Fitting a nanobody to the FAD-binding domain of a fungal nitrate reductase

A lysine stands out on one strand of this target, flanked in the sequence by an aspartate and a second lysine. It belongs to the FAD-binding FR-type domain of nitrate reductase [NADPH] from Fusarium oxysporum. The site around it is mostly strand, with a few loop residues, and mixes charged side chains with isoleucines and a tyrosine. The binder is a nanobody of 126 residues.

Target sequence: KTWSKAILDKKTSISPDTKIFSFKLNHEAQKIGLPTGQHLMMRLRDPATREAIIRSYTPYSDGSDCGRLDILIKIYYDTPQRKGGVMTQALDALPIGHWVDFKGPTGKFVYH

Starting nanobody: QVQLVESGGGLVQAGDSLRLSCAASGRTSSISILGWFRQALGKEREFVAVIILNIGLKYYTDSVKGRFTISRDNAKNTVYLQMNSLKPEDTAVYYCARDKPNGTVVIPNDKHYHYWGQGTQVTVSS

The two are predicted to dock like this:
Amino acid sequence: KTWSKAILDKKTSISPDTKIFSFKLNHEAQKIGLPTGQHLMMRLRDPATREAIIRSYTPYSDGSDCGRLDILIKIYYDTPQRKGGVMTQALDALPIGHWVDFKGPTGKFVYH
Amino acid sequence: QVQLVESGGGLVQAGDSLRLSCAASGRTSSISILGWFRQALGKEREFVAVIILNIGLKYYTDSVKGRFTISRDNAKNTVYLQMNSLKPEDTAVYYCARDKPNGTVVIPNDKHYHYWGQGTQVTVSS
């Protein structure tokens, strides 16, 4: 499976540390669809180190909206006492209109 | 282009209920934030309630929690604000607003919403 691109379209702050990141999918990725409970791998480059950052996320979509990918993310900020989350801070710093790579889906989200 | 039209305002007594509607025309995106703001005479416009349409998350300012309910009807492209147990301090022009396209939105901040309706007057007499 190859990496596809998603373009960051919107950031929606719902609390001081939690945001919805909304992406537009490219044409090929729009045909795949995202079943409930599936994970995506996301990749971007750390703006400070330029190294690849890869993490898994479960999309936060109801499935009614082809071509879009919404991810609810808690951002773990650096403090003087501890390092925060590398991926979440890189996403928070990513400008609108820039892209990330994604691959998937993988796994399933299981309810009891 | 998106146009927003509020309706349902009026004059009511304290304790009454009223339902506001915000009808949207034009194509809406799959992720869209529709909010209600209000402006009383001589005051700054203040946040009331918001719904994040594709995931159904809702937020309310403290003074209306438990009394107001935001909801939507996707078939009609309409968002509602059900206002129960109205108080004279709820008197205001109520505006619906929609998020800024391709941008960052901070839910209670009216400067981040791009599309606005004309407003509908709600007057609650004691």

All the structures here are computed, and every verdict on binding comes from a prediction of the interface, not from a measurement. Residues are numbered sequentially along each chain, not by an antibody scheme.

In the starting model, the nanobody's CDR3 runs alongside the target's strand from D9 to I14, and its D99 forms a salt bridge with that prominent lysine, K10. CDR2 lies against the target's I14, I20 and Y60, while CDR1 reaches S22, R68 and D70. A script picks the mutations, and each mutant is made from and compared with the best design so far, called the template.

The first mutant changes L to M at position 57, in CDR2, and is predicted to bind worse. The leucine only grazes the target's I14 and Y60. Methionine is just as hydrophobic but longer and more flexible, and with it the model finds no reliable pose. Such light contacts do not explain the loss.

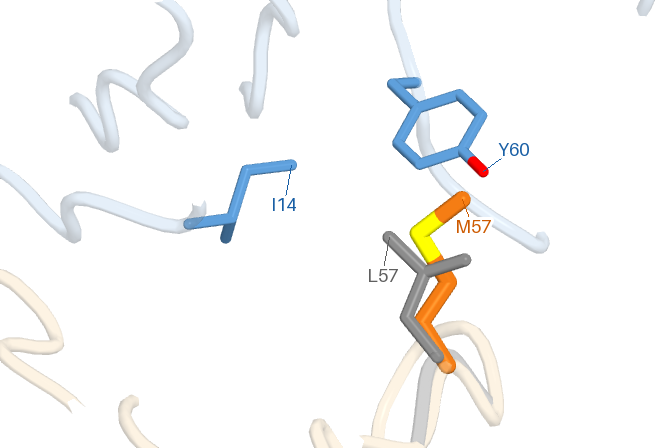
L to M at position 57, overlaid on the template's pose near the target's I14 and Y60, with the old side chain gray, the new one orange and target residues blue. The close-ups each come from a single predicted structure, whose polar contacts are dashed; the text follows the consensus of the predictions, so the two can differ.

Changing D to Y at position 99, in CDR3, makes the nanobody less likely to bind, by the model. The aspartate pairs with the target's K10, and a bulky, neutral tyrosine cannot supply that negative charge. The mutant has no dependable docked position, which suggests that the salt bridge helps hold the loop on the target.

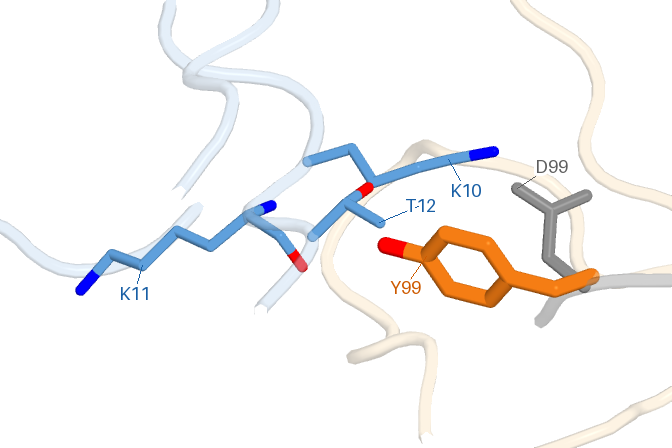
D to Y at position 99, overlaid on the template's pose beside the target's K10, K11 and T12.

The next mutant combines L to V at position 57 with N to D at position 102, in CDR3, and the calculation disfavors it. The complex can no longer be modelled with confidence. Valine shortens the side chain that brushed the target's I14 and Y60. The asparagine lay just within reach of the target's D9, so an aspartate there could be repelled. Either mutation could be responsible.

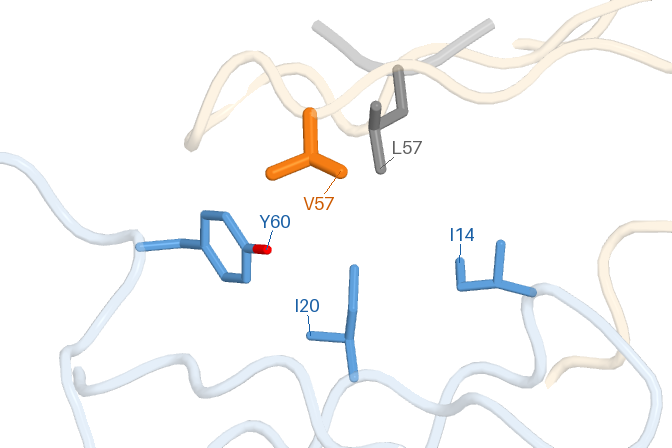
L to V at position 57, with the target's I14, I20 and Y60.

With T to E at position 104, in CDR3, the modelled interaction gets stronger. The threonine rests against the target's K11, and the longer glutamate keeps that contact while also reaching the target's I96. An acid is a reasonable neighbor for a lysine, but no salt bridge appears in this model, so the added reach may be what helps. The nanobody's I107 loses its contact with the target's T12 along the way. This mutant becomes the template.

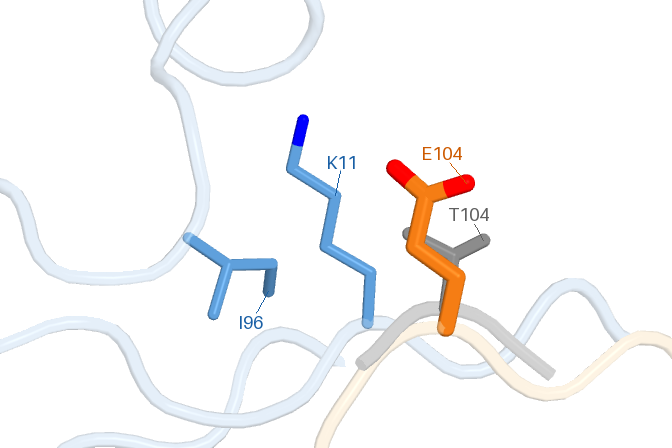
T to E at position 104, with the target's K11 and I96.

Next door, G to R at position 103 is predicted to be severely damaging. The glycine's backbone forms hydrogen bonds with the backbone of the target's D9 and K11. Arginine might seem a good partner for D9, yet the mutant has no credible pose. Probably the main chains lie too close here to admit a large side chain.

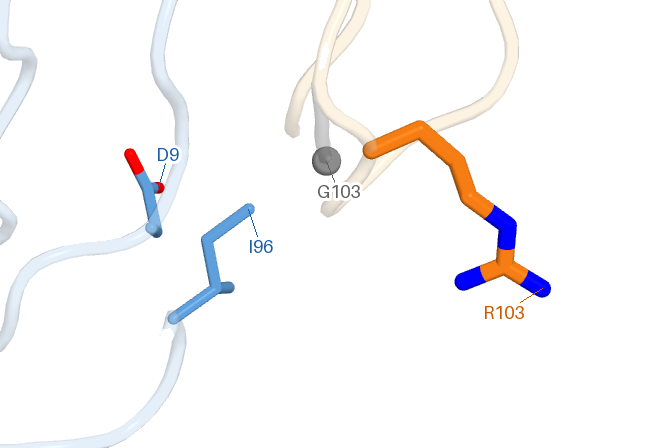
G to R at position 103, with the target's D9 and I96.

A mutant carrying I to N at position 55, in CDR2, and I to R at position 107, in CDR3, is far less likely to bind, by the model. In the template, these isoleucines sit against the target's Y60 and I14, respectively. Swapping them for a polar and a charged residue plausibly spoils hydrophobic packing in both loops, and the model cannot settle on a complex. How the damage divides between them is unknown.

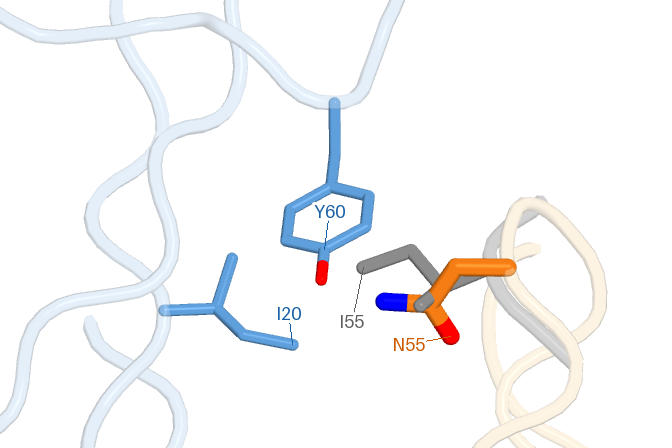
I to N at position 55, overlaid on the template's pose near the target's I20 and Y60.

Two CDR3 mutations, P to A at position 101 and P to T at position 108, are together predicted to be advantageous. Position 101 only skims the target's K10 with either side chain, and position 108 has no consistent contact before or after. The gains appear elsewhere: the nanobody's N54 forms a hydrogen bond with the target's D70, and its V106 settles against the target's S13. Proline restricts the backbone, so removing it may let the loop seat better, though neither mutation can be credited alone. Both go into the template.

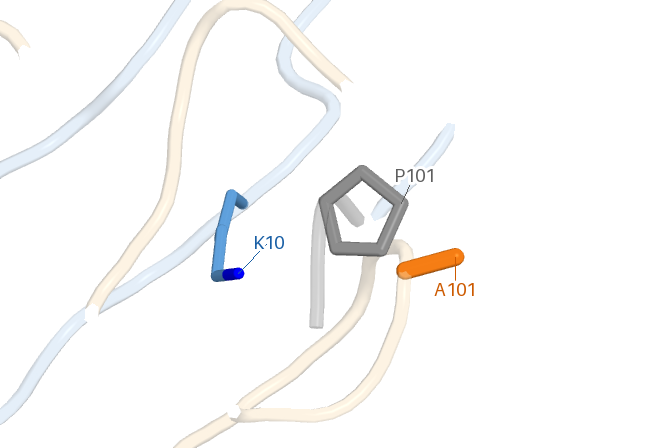
P to A at position 101, with the target's K10.

The calculation favors N to R at position 54, in CDR2. The asparagine's hydrogen bond to the target's D70 becomes a salt bridge, and the long arginine also lies against the target's D65 and R68. That brings it near the positive charge of R68, but the surrounding acids seem to more than compensate. R54 is carried forward.

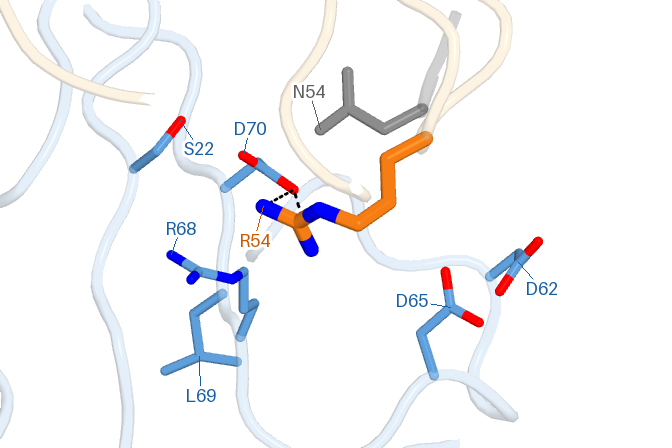
N to R at position 54, with target residues including D62, D65, R68 and D70.

Back in CDR3, G to T at position 103 is predicted to bind much worse. Threonine is far smaller than arginine and uncharged, yet again no trustworthy pose emerges to replace the glycine's backbone pairing with the target's D9 and K11. That two such different residues fare alike suggests the position needs glycine itself, for its small size or for the backbone angles it can adopt.

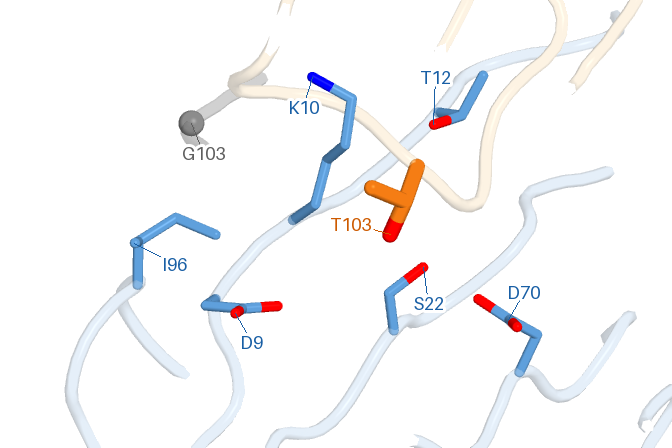
G to T at position 103, overlaid on the template's pose among target residues including D9, K10, T12 and I96.

The modelled interaction gets weaker when I to Q at position 55 is paired with K to Y at position 100, in CDR3. The glutamine stays against the target's Y60 and makes a hydrogen bond to D70, where the isoleucine simply packed. The nanobody's E104 even gains a salt bridge with the target's K11. However, the backbone hydrogen bond from position 100 to the target's K10 disappears, and the tyrosine hardly meets that lysine. The cost could lie there or in the more polar residue at 55. New polar contacts do not guarantee a better prediction.

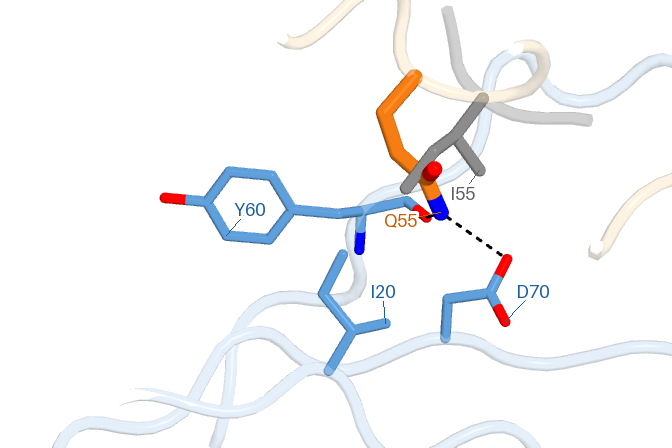
I to Q at position 55, with the target's I20, Y60 and D70.

Changing Y to G at position 59, in CDR2, is predicted to be damaging. The tyrosine ring covers the target's I14, while glycine makes no lasting contact at all. The likely cost is an uncovered hydrophobic side chain, perhaps along with a floppier nanobody backbone.

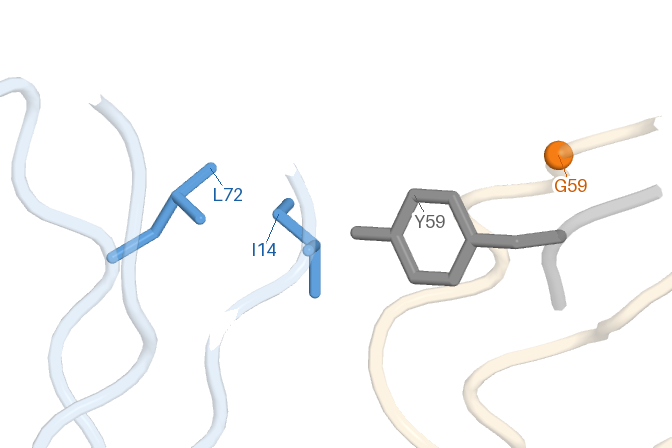
Y to G at position 59, with the target's I14 and L72.

In CDR1, S to T at position 30 is predicted to be tolerated, with essentially no change. The serine has a hydrogen bond to the target's R68 in the template, and the threonine makes no regular contact despite keeping a hydroxyl. That bond apparently contributes little. The template keeps its serine.

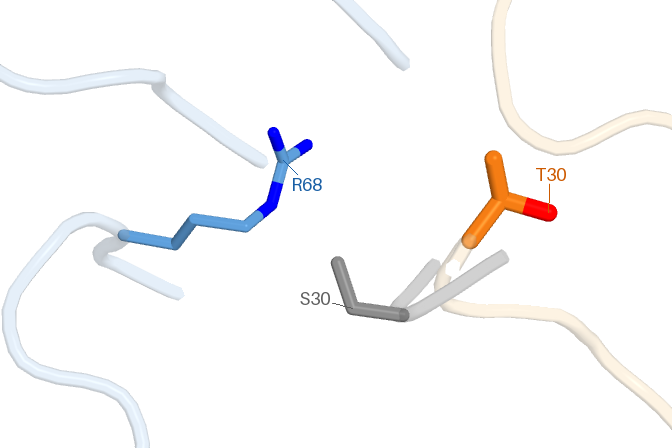
S to T at position 30, with the target's R68.

The mutant with V to T at position 106, in CDR3, is predicted to bind better. Both side chains rest on the target's S13, and they have nearly the same shape, but threonine trades a methyl for a hydroxyl, which may suit a polar neighbor. The nanobody's I31 and A101 also gain backbone hydrogen bonds to the target's K10, so the benefit may come from a small shift in how the loops sit. T106 joins the template.

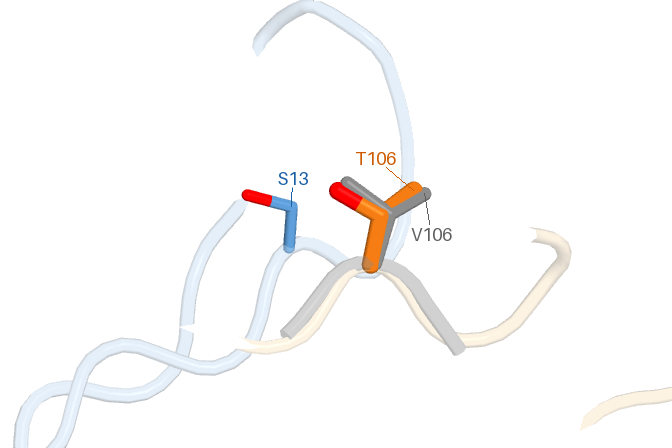
V to T at position 106, with the target's S13.

One residue earlier, V to F at position 105 is disfavored by the calculation. Phenylalanine keeps the valine's backbone pairing with the target's K11 and S13 and its contact with T12, and it also presses on K10. Around it, the interface rearranges. The nanobody's I31 trades its backbone hydrogen bond to K10 for packing and leaves the target's R68, which S30 picks up, while the nanobody's E104 loses the target's I96. The ring seems to crowd a spot that valine already fills.

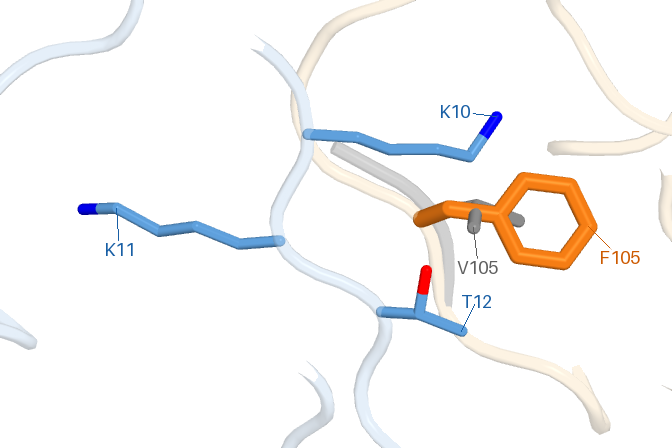
V to F at position 105, with the target's K10, K11 and T12.

With I to N at position 31, in CDR1, the nanobody is about as likely to bind as before, by the model. The backbone hydrogen bond to the target's K10 survives, while the packing against R68 goes. Meanwhile the nanobody's I33 meets the target's T12, and its R54 sits close to the like charge of R68. The backbone seems to matter more than the side chain here, and the template is unchanged.

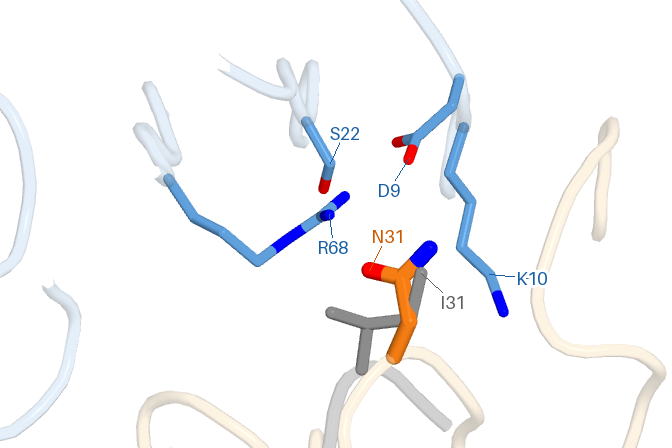
I to N at position 31, with the target's D9, K10, S22 and R68.

Changing R to L at position 54 makes the modelled interaction weaker. In the current template, the arginine forms salt bridges with the target's D65 and D70, lies along R68 and hydrogen bonds to its backbone. Leucine does none of this and only brushes the target's D62. Nearby hydrophobic contacts reshuffle, with the nanobody's I55 moving from the target's D70 to I20 and its L57 leaving Y60. As with the earlier asparagine, a neutral residue appears to serve this acidic patch less well than arginine.

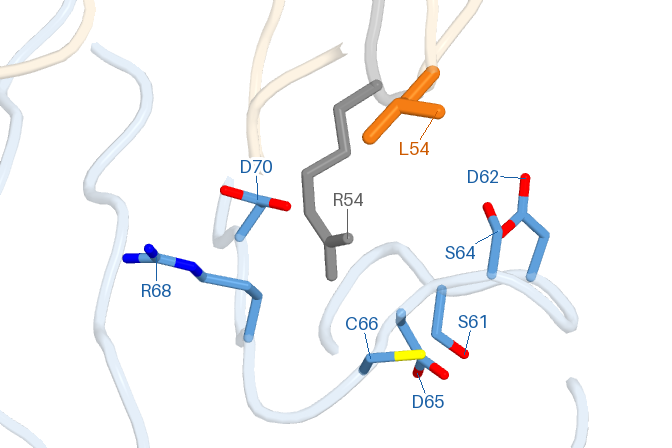
R to L at position 54, with target residues including D62, D65, R68 and D70.

The best design overall is the template that emerged from V to T at position 106. It differs from the start by carrying R54, A101, E104, T106 and T108. It is predicted to bind far better than the starting nanobody, and its interface is modelled with confidence.

Final nanobody: QVQLVESGGGLVQAGDSLRLSCAASGRTSSISILGWFRQALGKEREFVAVIILRIGLKYYTDSVKGRFTISRDNAKNTVYLQMNSLKPEDTAVYYCARDKANGEVTITNDKHYHYWGQGTQVTVSS

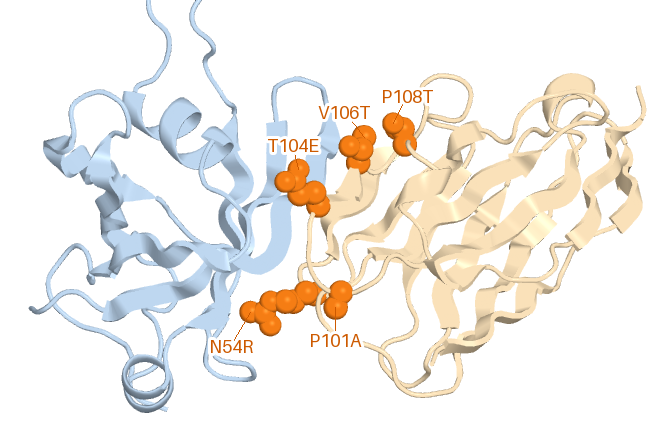
The whole final complex, with the target pale blue, the nanobody pale orange and the side chains that differ from the start as orange spheres.

What the predictions favor on this target is, above all, a CDR3 that pairs backbone to backbone with the strand from D9 to S13, through nanobody positions 103, 105 and 107. They favor glycine at 103, a compact valine at 105 and threonine at 106. The target's K10 is met by an aspartate at 99 and by backbone hydrogen bonds from 31, 100 and 101, while a glutamate at 104 reaches across the target's K11 to I96. Alanine at 101 and threonine at 108 are favored over the prolines, as a pair.

In CDR2, the calculation prefers arginine at 54 for the target's D65 and D70. It also favors keeping the hydrophobic cover: Y59, with I107 from CDR3, over the target's I14, and I55 and L57 against the target's Y60, though the evidence for 55 and 107 comes only from double mutants. Positions 30 and 31 each tolerate the substitution tried. The changes to avoid, by the model, are a side chain at 103, an aromatic ring at 105, loss of the charge at 54 or 99, and stripping nonpolar contact from the target's I14 and Y60.